# A nanobody against a helix-turn-helix regulator

The starting design is a nanobody (VHH) whose three binding loops lie across helices and an adjoining loop of its target, a helix-turn-helix transcriptional regulator from Gammaproteobacteria. Every structure here is modelled, and every binding outcome is predicted from those models rather than measured.

Target: MTDGQSLLVYAPTFCPRDHWQRVLPGVRLFETSQHLPPPSDGHVLWLCSDLSDWQDVSQSWSRSGSRVVVLTREPQSGEMNLALASGARAYVPALANKEVFQQVGESVNSGGLWFPEDMLGNLLKMVSHALDKGTRRRVEVDLSMLTAREKEVALHASKGSTNRQIADALGITERTVKEHMGSVFRKLGVRDRMQLMLLVTGQRGAGEGNDVYQAQ

Starting design: EVQLVESGGGVVQPGGSLRLSCAASGFTFSLYDMHWVRQAPGKGPEWVSSILQLVDFELYADSVKGRFTISRDNSKNTLYLQMNSLRPEDTALYYCARTAHPSFDPDEILRNIDYSSQGTLVTVSS

Predicted complex (target, then binder):
Amino acid sequence: MTDGQSLLVYAPTFCPRDHWQRVLPGVRLFETSQHLPPPSDGHVLWLCSDLSDWQDVSQSWSRSGSRVVVLTREPQSGEMNLALASGARAYVPALANKEVFQQVGESVNSGGLWFPEDMLGNLLKMVSHALDKGTRRRVEVDLSMLTAREKEVALHASKGSTNRQIADALGITERTVKEHMGSVFRKLGVRDRMQLMLLVTGQRGAGEGNDVYQAQ
Amino acid sequence: EVQLVESGGGVVQPGGSLRLSCAASGFTFSLYDMHWVRQAPGKGPEWVSSILQLVDFELYADSVKGRFTISRDNSKNTLYLQMNSLRPEDTALYYCARTAHPSFDPDEILRNIDYSSQGTLVTVSS
């Protein structure tokens, strides 16, 4: 990680700055998206969903390679769905304790995801149900295009494992995991790890037991 | 500030075609699931079709499968419904709607609509 800088943007109507400075020592705080620096792949953006343009900011920063964590006053499935759709790596209560913020930061910096377990599980069940109804897909995925190693990486990633956890499980380096992940994304036509997770879970079909995924 | 404005309704003979459009503004269109809903005279709302963002696929009511096609153009913030082989029972007020909650069941979709357009009348008469 080349920069590691945490940036946090919030709305004036919800600004517990002392909390965020305590749980994210050294964080740069912003009252408006207009004052944010240009996105960098070294940044983690902690983005309050109270900010009126948070969806656009999340999408723009995620597309530019930044790791986006959406902070919410109260987790809701619709808001989580929008965070996922915009490319955010995590969806976390804004007033979570220091240990949670640290774990989330470590997870997203290692290529992981962090979403409420029950809400993500419900989404995965809904996706599996829709696929079983014979609905038309815009994208059909052929996993046979993946090498054996890429399939292993994709399977672990689809369960919410971080790159470090995948590296340890497969006996390879985190760098090698990142290279395999990039190839998996390209070959499967998915833009990020969240889309990969949704796609692979849907391929398992109805009738399989599904674990609820939560990125570490 | 959220606005959904539809167009393309009208009178058409059975077997004909119409294309409905729904222009969206005031929100990040590409992030939302979008739906077409219709309401025939004297009846309640009936879900017609959805296009889902997270999984990039389309759902259709059984009554319209094979005849209607939903699509979206995120660069133009526009949702479409191509209606082919129209039947008199397709006569209804058609409106577009959005949801943020992931929903695949028609009743759940209808309950979770947070914004919808005013509707455009489609009349299929011989």
């Amino acid at each position: 990680m080349t920069d590691g800088q945490s940036l946090l943007v919030y709305a004036p109507t919800f600004c517990p700055r002392d909390h965020w400075q305590r749980v994210l020592p050294g964080v740069r705080l912003f009252e408006t998206s207009q004052h944010l620096p240009p996105p960098s792949d070294g940044h983690v953006l902690w983005l309050c969903s109270d900010l009126s343009d948070w969806q656009d900011v999340s999408q723009s920063w995620s597309r530019s390679g930044s790791r986006v964590v959406v902070l919410t006053r109260e987790p809701q499935s619709g808001e989580m769905n929008l965070a996922l759709a915009s490319g955010a790596r995590a969806y976390v209560p804004a007033l979570a304790n220091k240990e949670v913020f640290q774990q989330v930061g470590e997870s997203v910096n290692s290529g992981g995801l962090w979403f409420p377990e029950d809400m993500l599980g419900n989404l995965l069940k809904m996706v599996s149900h829709a696929l079983d109804k014979g609905t038309r897909r815009r994208v059909e995925v052929d996993l046979s295009m993946l090498t054996a190693r890429e399939k292993e990486v994709a399977l672990h990633a689809s369960k919410g494992s971080t790159n470090r956890q995948i590296a340890d499980a497969l006996g390879i380096t985190e760098r090698t995991v990142k290279e395999h992940m990039g190839s998996v994304f390209r070959k499967l036509g998915v833009r990020d790890r969240m889309q990969l997770m949704l796609l692979v879970t849907g391929q398992r079909g109805a009738g399989e037991g599904n674990d609820v995924y939560q990125a570490q | 500030e959220v606005q959904l404005v539809e167009s393309g309704g009208g009178v058409v003979q059975p077997g004909g075609s119409l294309r409905l459009s729904c222009a969206a503004s005031g929100f990040t269109f590409s992030l939302y699931d979008m739906h077409w809903v219709r309401q025939a005279p004297g009846k309640g709302p009936e879900w017609v079709s959805s296009i889902l963002q997270l999984v990039d696929f389309e759902l259709y009511a059984d009554s319209v499968k094979g005849r209607f096609t939903i699509s979206r153009d995120n660069s133009k913030n526009t949702l479409y419904l191509q209606m082919n082989s129209l039947r008199p029972e397709d006569t209804a007020l058609y409106y577009c709607a959005r949801t943020a909650h992931p929903s695949f069941d028609p009743d759940e979709i209808l309950r979770n609509i947070d914004y919808s357009s005013q509707g455009t009348l489609v009349t299929v008469s011989s």

Numbering is sequential along each chain, not an antibody scheme. The binder's first loop, CDR1, hydrogen-bonds to target Q55, D56 and Q59 and rests on target L82, A85 and S86. CDR2 stretches from a largely nonpolar helical surface to the arginines of the target loop, while CDR3 spans target S77, N81, M126 and A130. Each design is compared with the parent sequence, meaning the best one so far.

## CDR1 and the tip of CDR2

Q: Binder L31 lies against target Q55, A85 and S86. Is L31→I deleterious to binding?

A: No; it is predicted to be highly advantageous, and I31 enters the parent sequence. Isoleucine keeps those neighbours and adds target L82, while binder V55 gains a backbone hydrogen bond to target R137. The two side chains are the same size, so branching nearer the backbone probably fits this surface better.

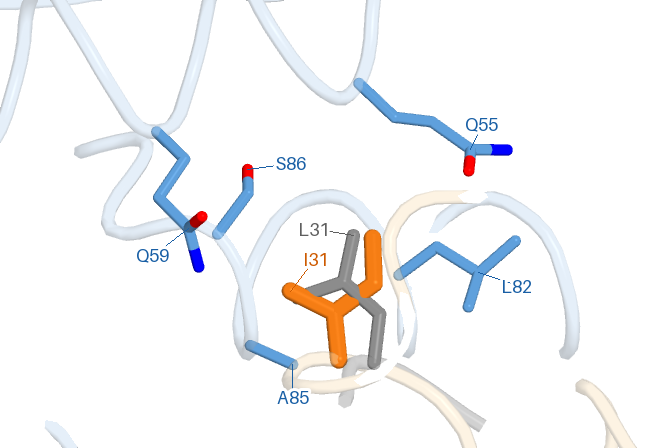
L31→I beside target Q55, L82, A85 and S86, with the old side chain gray, the new one orange and target residues blue. These views use one predicted model apiece and draw its polar contacts as dashes; only those that persist from model to model count as bonds in the text.

Q: Binder V55 touches target V127 and L198 besides bonding to R137, and binder S103 grazes target M126. Does V55→D + S103→W improve binding?

A: No, predicted binding is far worse, and no reliable pose emerges. A charge on a nonpolar patch is a plausible cause, though the bulky tryptophan could contribute.

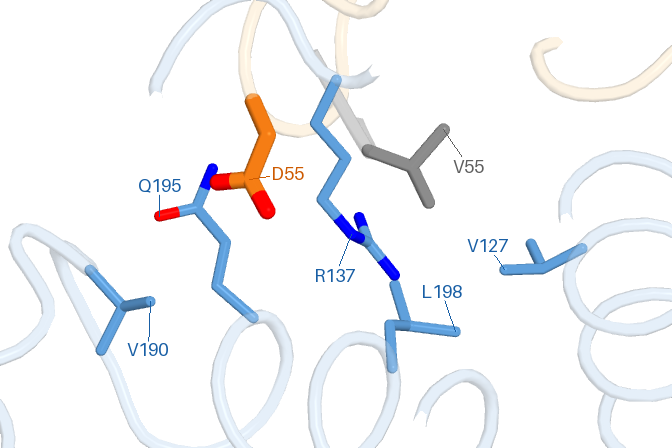
V55→D laid onto the parent's pose, near target V127, R137 and L198.

## Beside target A130 and L131

Q: Binder F57 covers target V127, A130, L131, T135 and R137, and binder P102 meets target N81, L123 and M126. What is the verdict on F57→L + P102→R?

A: Unfavorable: binding is predicted to weaken. L57 only brushes target A130 and T135, R102 keeps just target M126, and CDR2 loses backbone hydrogen bonds to the target loop. Both sites lose packing, so either may be responsible.

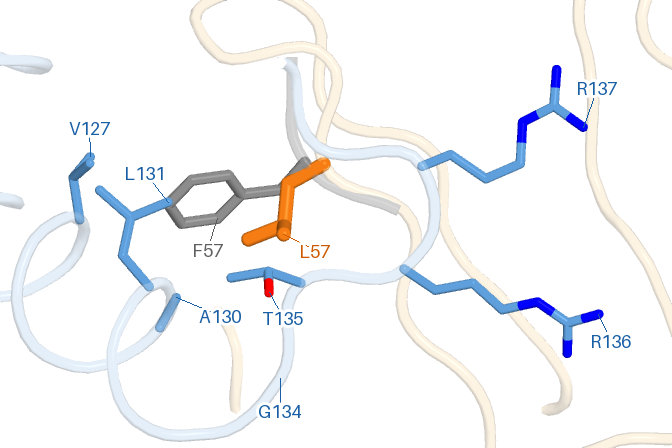
F57→L near target V127, A130, L131 and T135.

Q: Take binder F57 alone, on that same patch. How would you summarise the consequence of F57→R?

A: Reduced binding, by prediction. Arginine retains only target L131, the pose shifts, and binder L54 comes away from target L84 and L198. A flexible, charged side chain seems a poor substitute for nonpolar packing here.

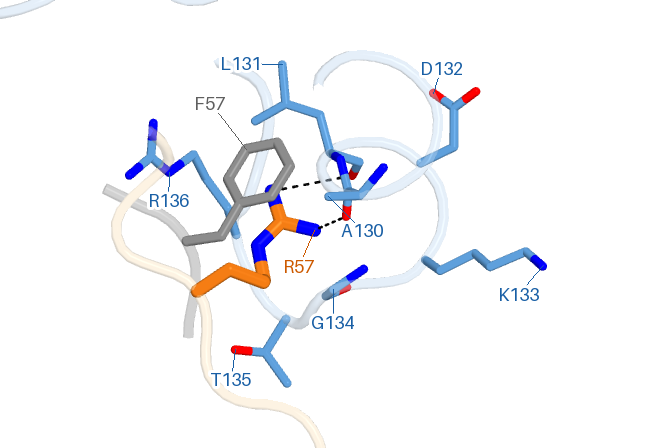
F57→R near target A130, L131 and R136.

## Around target N81 and L82

Q: Binder I31 sits among target Q55, L82, A85 and S86, while binder I51 hardly reaches target R138. Should we prioritize making I31→H + I51→W?

A: No; predicted binding falls sharply, leaving no trustworthy pose. A polar ring may not fit where isoleucine does, or tryptophan may crowd the base of CDR2.

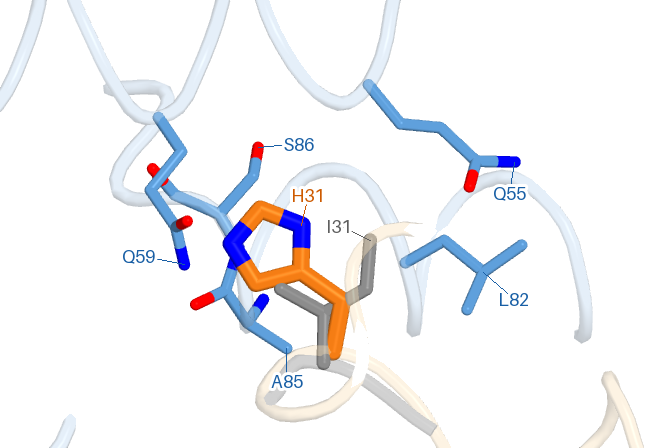
I31→H laid onto the parent's pose, near target Q55, L82 and A85.

Q: Binder Y32 hydrogen-bonds to target Q55 and leans on target L82. Binder A100 touches target G78 and L82, with a backbone hydrogen bond to target N81. Is Y32→W + A100→G deleterious?

A: Yes, strongly so in the prediction, and the binder's placement becomes uncertain. The pair removes tyrosine's hydroxyl and alanine's methyl group, which may disturb both loops where they meet target L82.

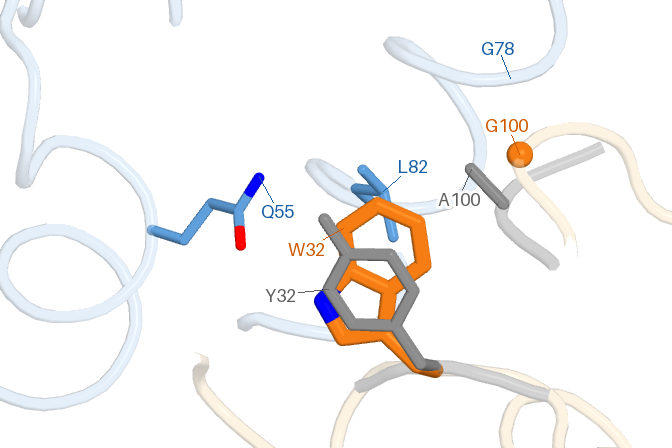
Y32→W + A100→G laid onto the parent's pose, with target Q55, G78 and L82.

Q: Binder S30 hydrogen-bonds to target Q59, and binder A100 lies against target G78 and L82. Does S30→R + A100→Y make the nanobody bind better?

A: No, it is expected to bind much worse. There is no dependable pose to inspect, but tyrosine may be too large for alanine's place, and arginine may be repelled by target R63.

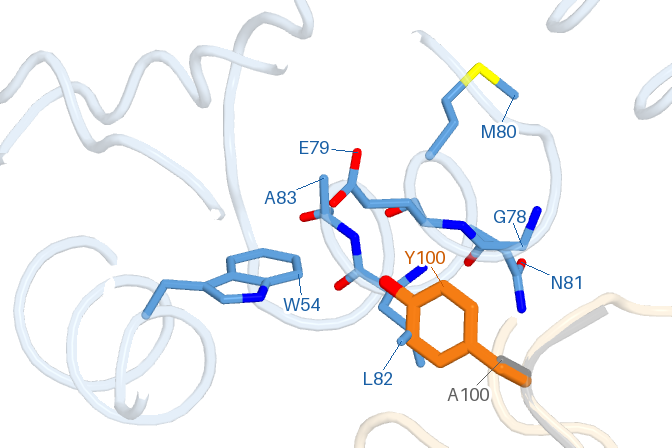
A100→Y laid onto the parent's pose, near target G78, N81 and L82.

Q: Binder D33 only skims target N81, as binder S103 does target M126. What is the verdict on D33→Y + S103→G?

A: Very unfavorable: computed binding is much weaker. Y33 gains a hydrogen bond to target N81, but binder L54 leaves target L123, and CDR2 loses backbone bonds to target R137 and R138. The ring may displace its neighbours, or glycine may loosen CDR3. A new hydrogen bond does not guarantee a better interface.

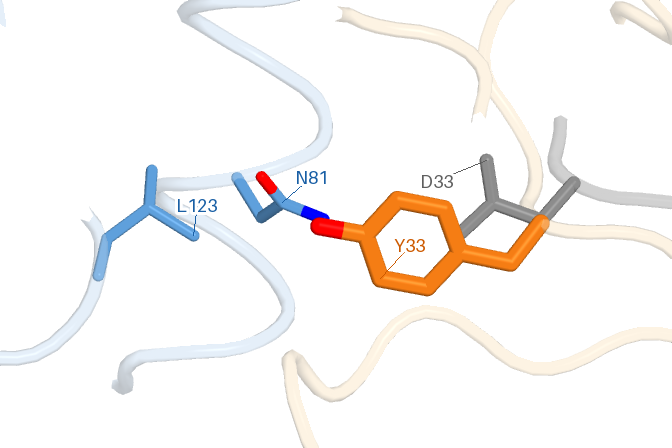
D33→Y with target N81 and L123.

## Where the target helix runs into its loop

Q: Binder V55 rests on target V127 and L198, and binder D56 holds target R138 through packing, a salt bridge and a backbone hydrogen bond. What, in brief, does V55→D + D56→I do?

A: It greatly reduces predicted binding and yields no convincing pose. Moving the acid one place along probably mismatches both sites, putting charge against nonpolar residues and leaving the arginine without its partner.

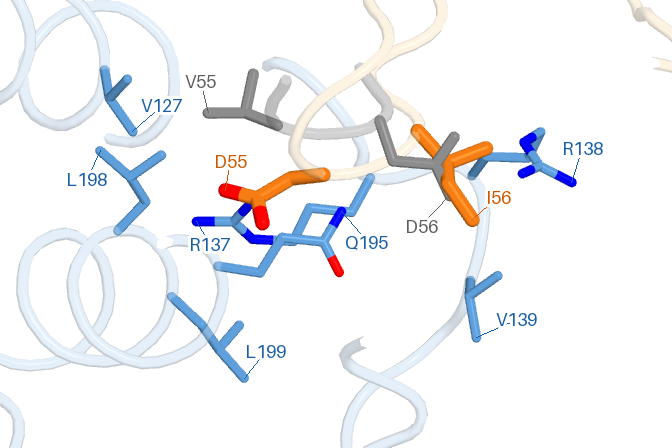
V55→D + D56→I laid onto the parent's pose, near target V127, R138 and L198.

Q: Binder F57 spreads over target V127, A130, L131, T135 and R137, and binder F104 over target M126 and A130. Should we prioritize F57→V + F104→L?

A: Yes; predicted binding rises, and both replacements join the parent sequence. V57 contacts target A130, L131, G134 and R136, and L104 adds target H129. Binder E58 gains a backbone hydrogen bond with target T135, although those to target R137 and R138 disappear. Smaller side chains may let the loops settle differently, but neither replacement can take sole credit.

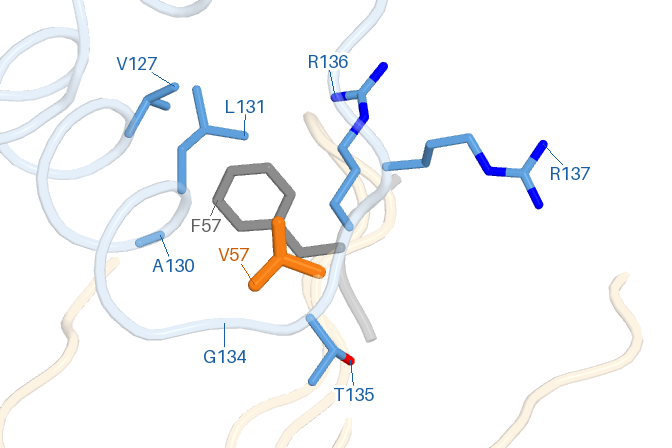
F57→V near target A130, L131, G134 and R136.

Q: Binder L52 lightly touches target M126 and A130, and binder V55 now rests on target V127 alone. Is L52→T + V55→E deleterious?

A: Yes, it is predicted to be severely deleterious, with no well-defined pose. Glutamate may share aspartate's difficulty on this nonpolar patch, although T52 is not ruled out.

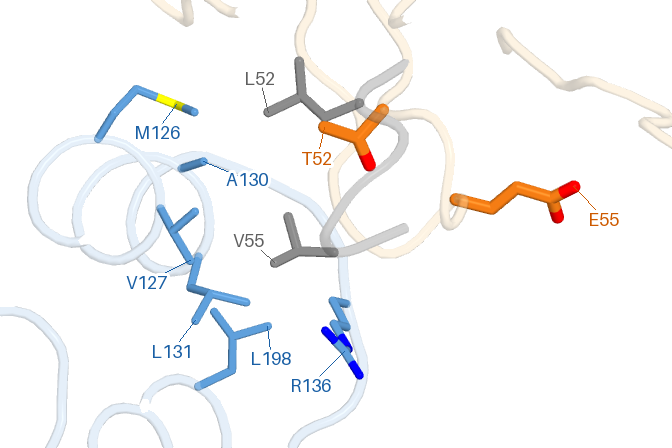
L52→T + V55→E laid onto the parent's pose, near target M126, V127 and A130.

Q: Binder V57 meets target A130, L131, G134 and R136. Does V57→I strengthen binding?

A: No, predicted binding stays about the same, and the parent sequence keeps valine. Isoleucine holds only target A130 and L131, suggesting that these helix contacts matter more than the loop contacts it gives up.

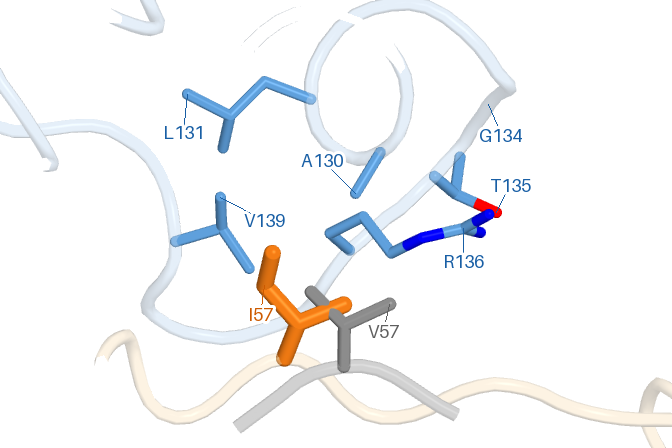
V57→I near target A130, L131, G134 and R136.

Q: Binder V55 touches target V127, and binder L59 lies along target K133. What is the verdict on V55→E + L59→W?

A: Unfavorable: modelled binding is far weaker, and the pose is unresolved. Every design with an acid at binder position 55 fares badly, whatever accompanies it. That implicates the charge, though it is never tested alone.

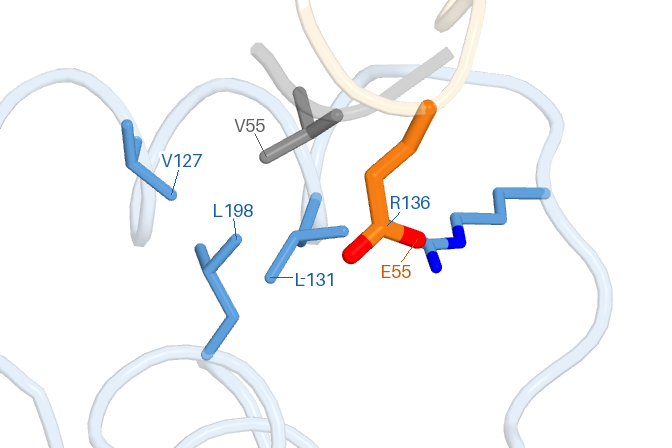
V55→E laid onto the parent's pose, near target V127, L131 and L198.

## The flanks of the binder loops

Q: Binder S30 hydrogen-bonds to target Q59, and binder L104 contacts target M126, H129 and A130. How would you sum up S30→D + L104→T?

A: Enhanced binding is predicted, and both replacements are carried forward. D30 keeps the bond to target Q59 and adds a salt bridge with target R63. T104 preserves the packing and hydrogen-bonds to target H129. Elsewhere, binder L54 gains a backbone bond to target Q195, and binder V55 reaches target L199. Each new polar group finds a partner, which plausibly explains the gain, though their shares are unknown.

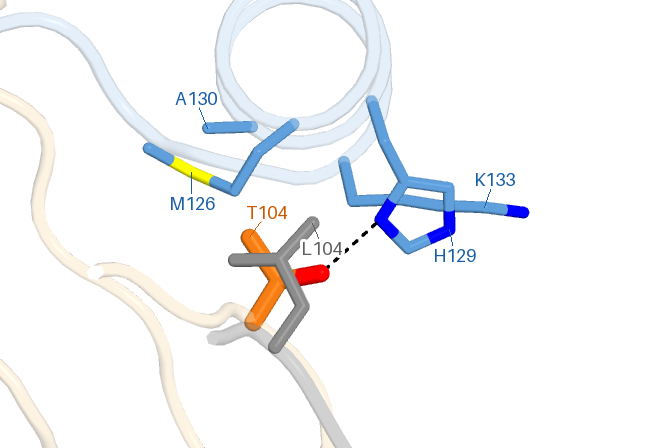
L104→T with target M126, H129, A130 and K133.

Q: Binder Y32 bonds to target Q55 and touches target L82, while binder Q53 just reaches target A85 and R191. Should we prioritize Y32→F + Q53→D?

A: No; expected binding drops steeply, and the binder cannot be placed with confidence. Phenylalanine lacks the hydroxyl for that bond, and the added acid may be costly beside target A85. Either could account for the loss.

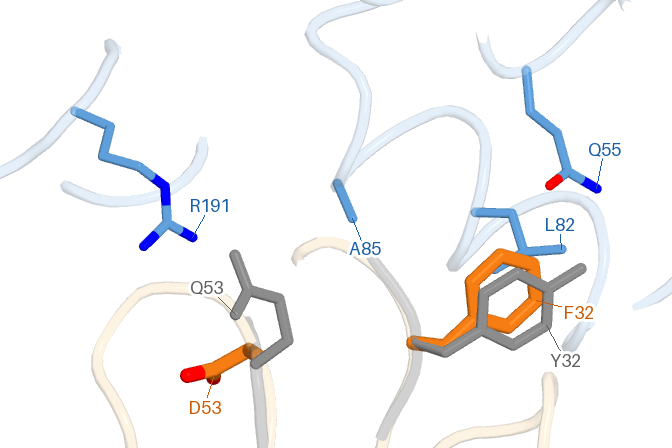
Y32→F + Q53→D laid onto the parent's pose, with target Q55, L82, A85 and R191.

Q: Binder I51 makes no consistent contact with the target. Is I51→M deleterious?

A: No, it is predicted to be roughly neutral, and I51 stays. Methionine finds no lasting contact either, which probably explains the tolerance. Binder L54 picks up target N81, while binder D56 loses its packing against target R138.

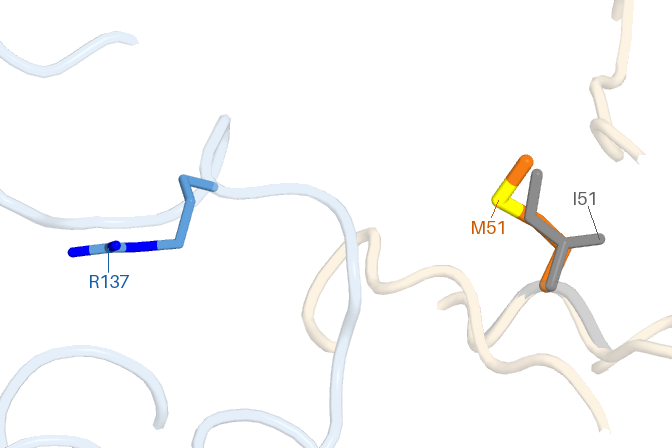
I51→M with target R137.

## The whole interface

The best design overall carries S30→D + L31→I + F57→V + F104→T. It has a confidently modelled interface and is predicted to bind far better than the start.

Final design: EVQLVESGGGVVQPGGSLRLSCAASGFTFDIYDMHWVRQAPGKGPEWVSSILQLVDVELYADSVKGRFTISRDNSKNTLYLQMNSLRPEDTALYYCARTAHPSTDPDEILRNIDYSSQGTLVTVSS

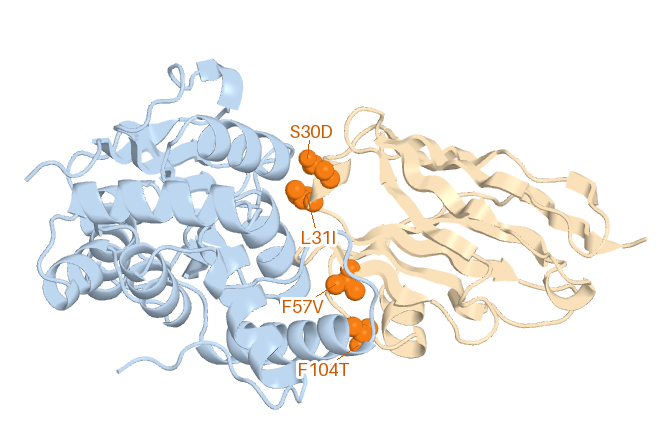
The final complex, with the target pale blue, the binder pale orange and side chains that differ from the start as orange spheres.

In CDR1, the predictions favor isoleucine at position 31 against target L82 and A85, the only gain traced to a single replacement. Beside it, they support keeping Y32 for target Q55 and an aspartate at 30 for target Q59 and R63.

In CDR2, they favor nonpolar L54 and V55 on the surface formed by target L84, L123, V127, L198 and L199. The binder's acids D56 and E58 pair with target R138, R191 and R137, and valine or isoleucine suits position 57, beside target A130. In CDR3, the favored arrangement keeps a small A100 against target G78 and L82, H101 bonded to target S77 and P102 on target N81 and L123, with a threonine at 104 bonding to target H129.

The predictions argue against arginine at binder position 57 and, repeatedly, an acid at 55. More tentatively, since each comes from one paired design, they discourage histidine at 31, tryptophan or phenylalanine at 32, tyrosine at 33 or 100, and arginine at 102. Overall, they favor compact nonpolar side chains on the target's nonpolar patches, and charge where an opposite charge is within reach.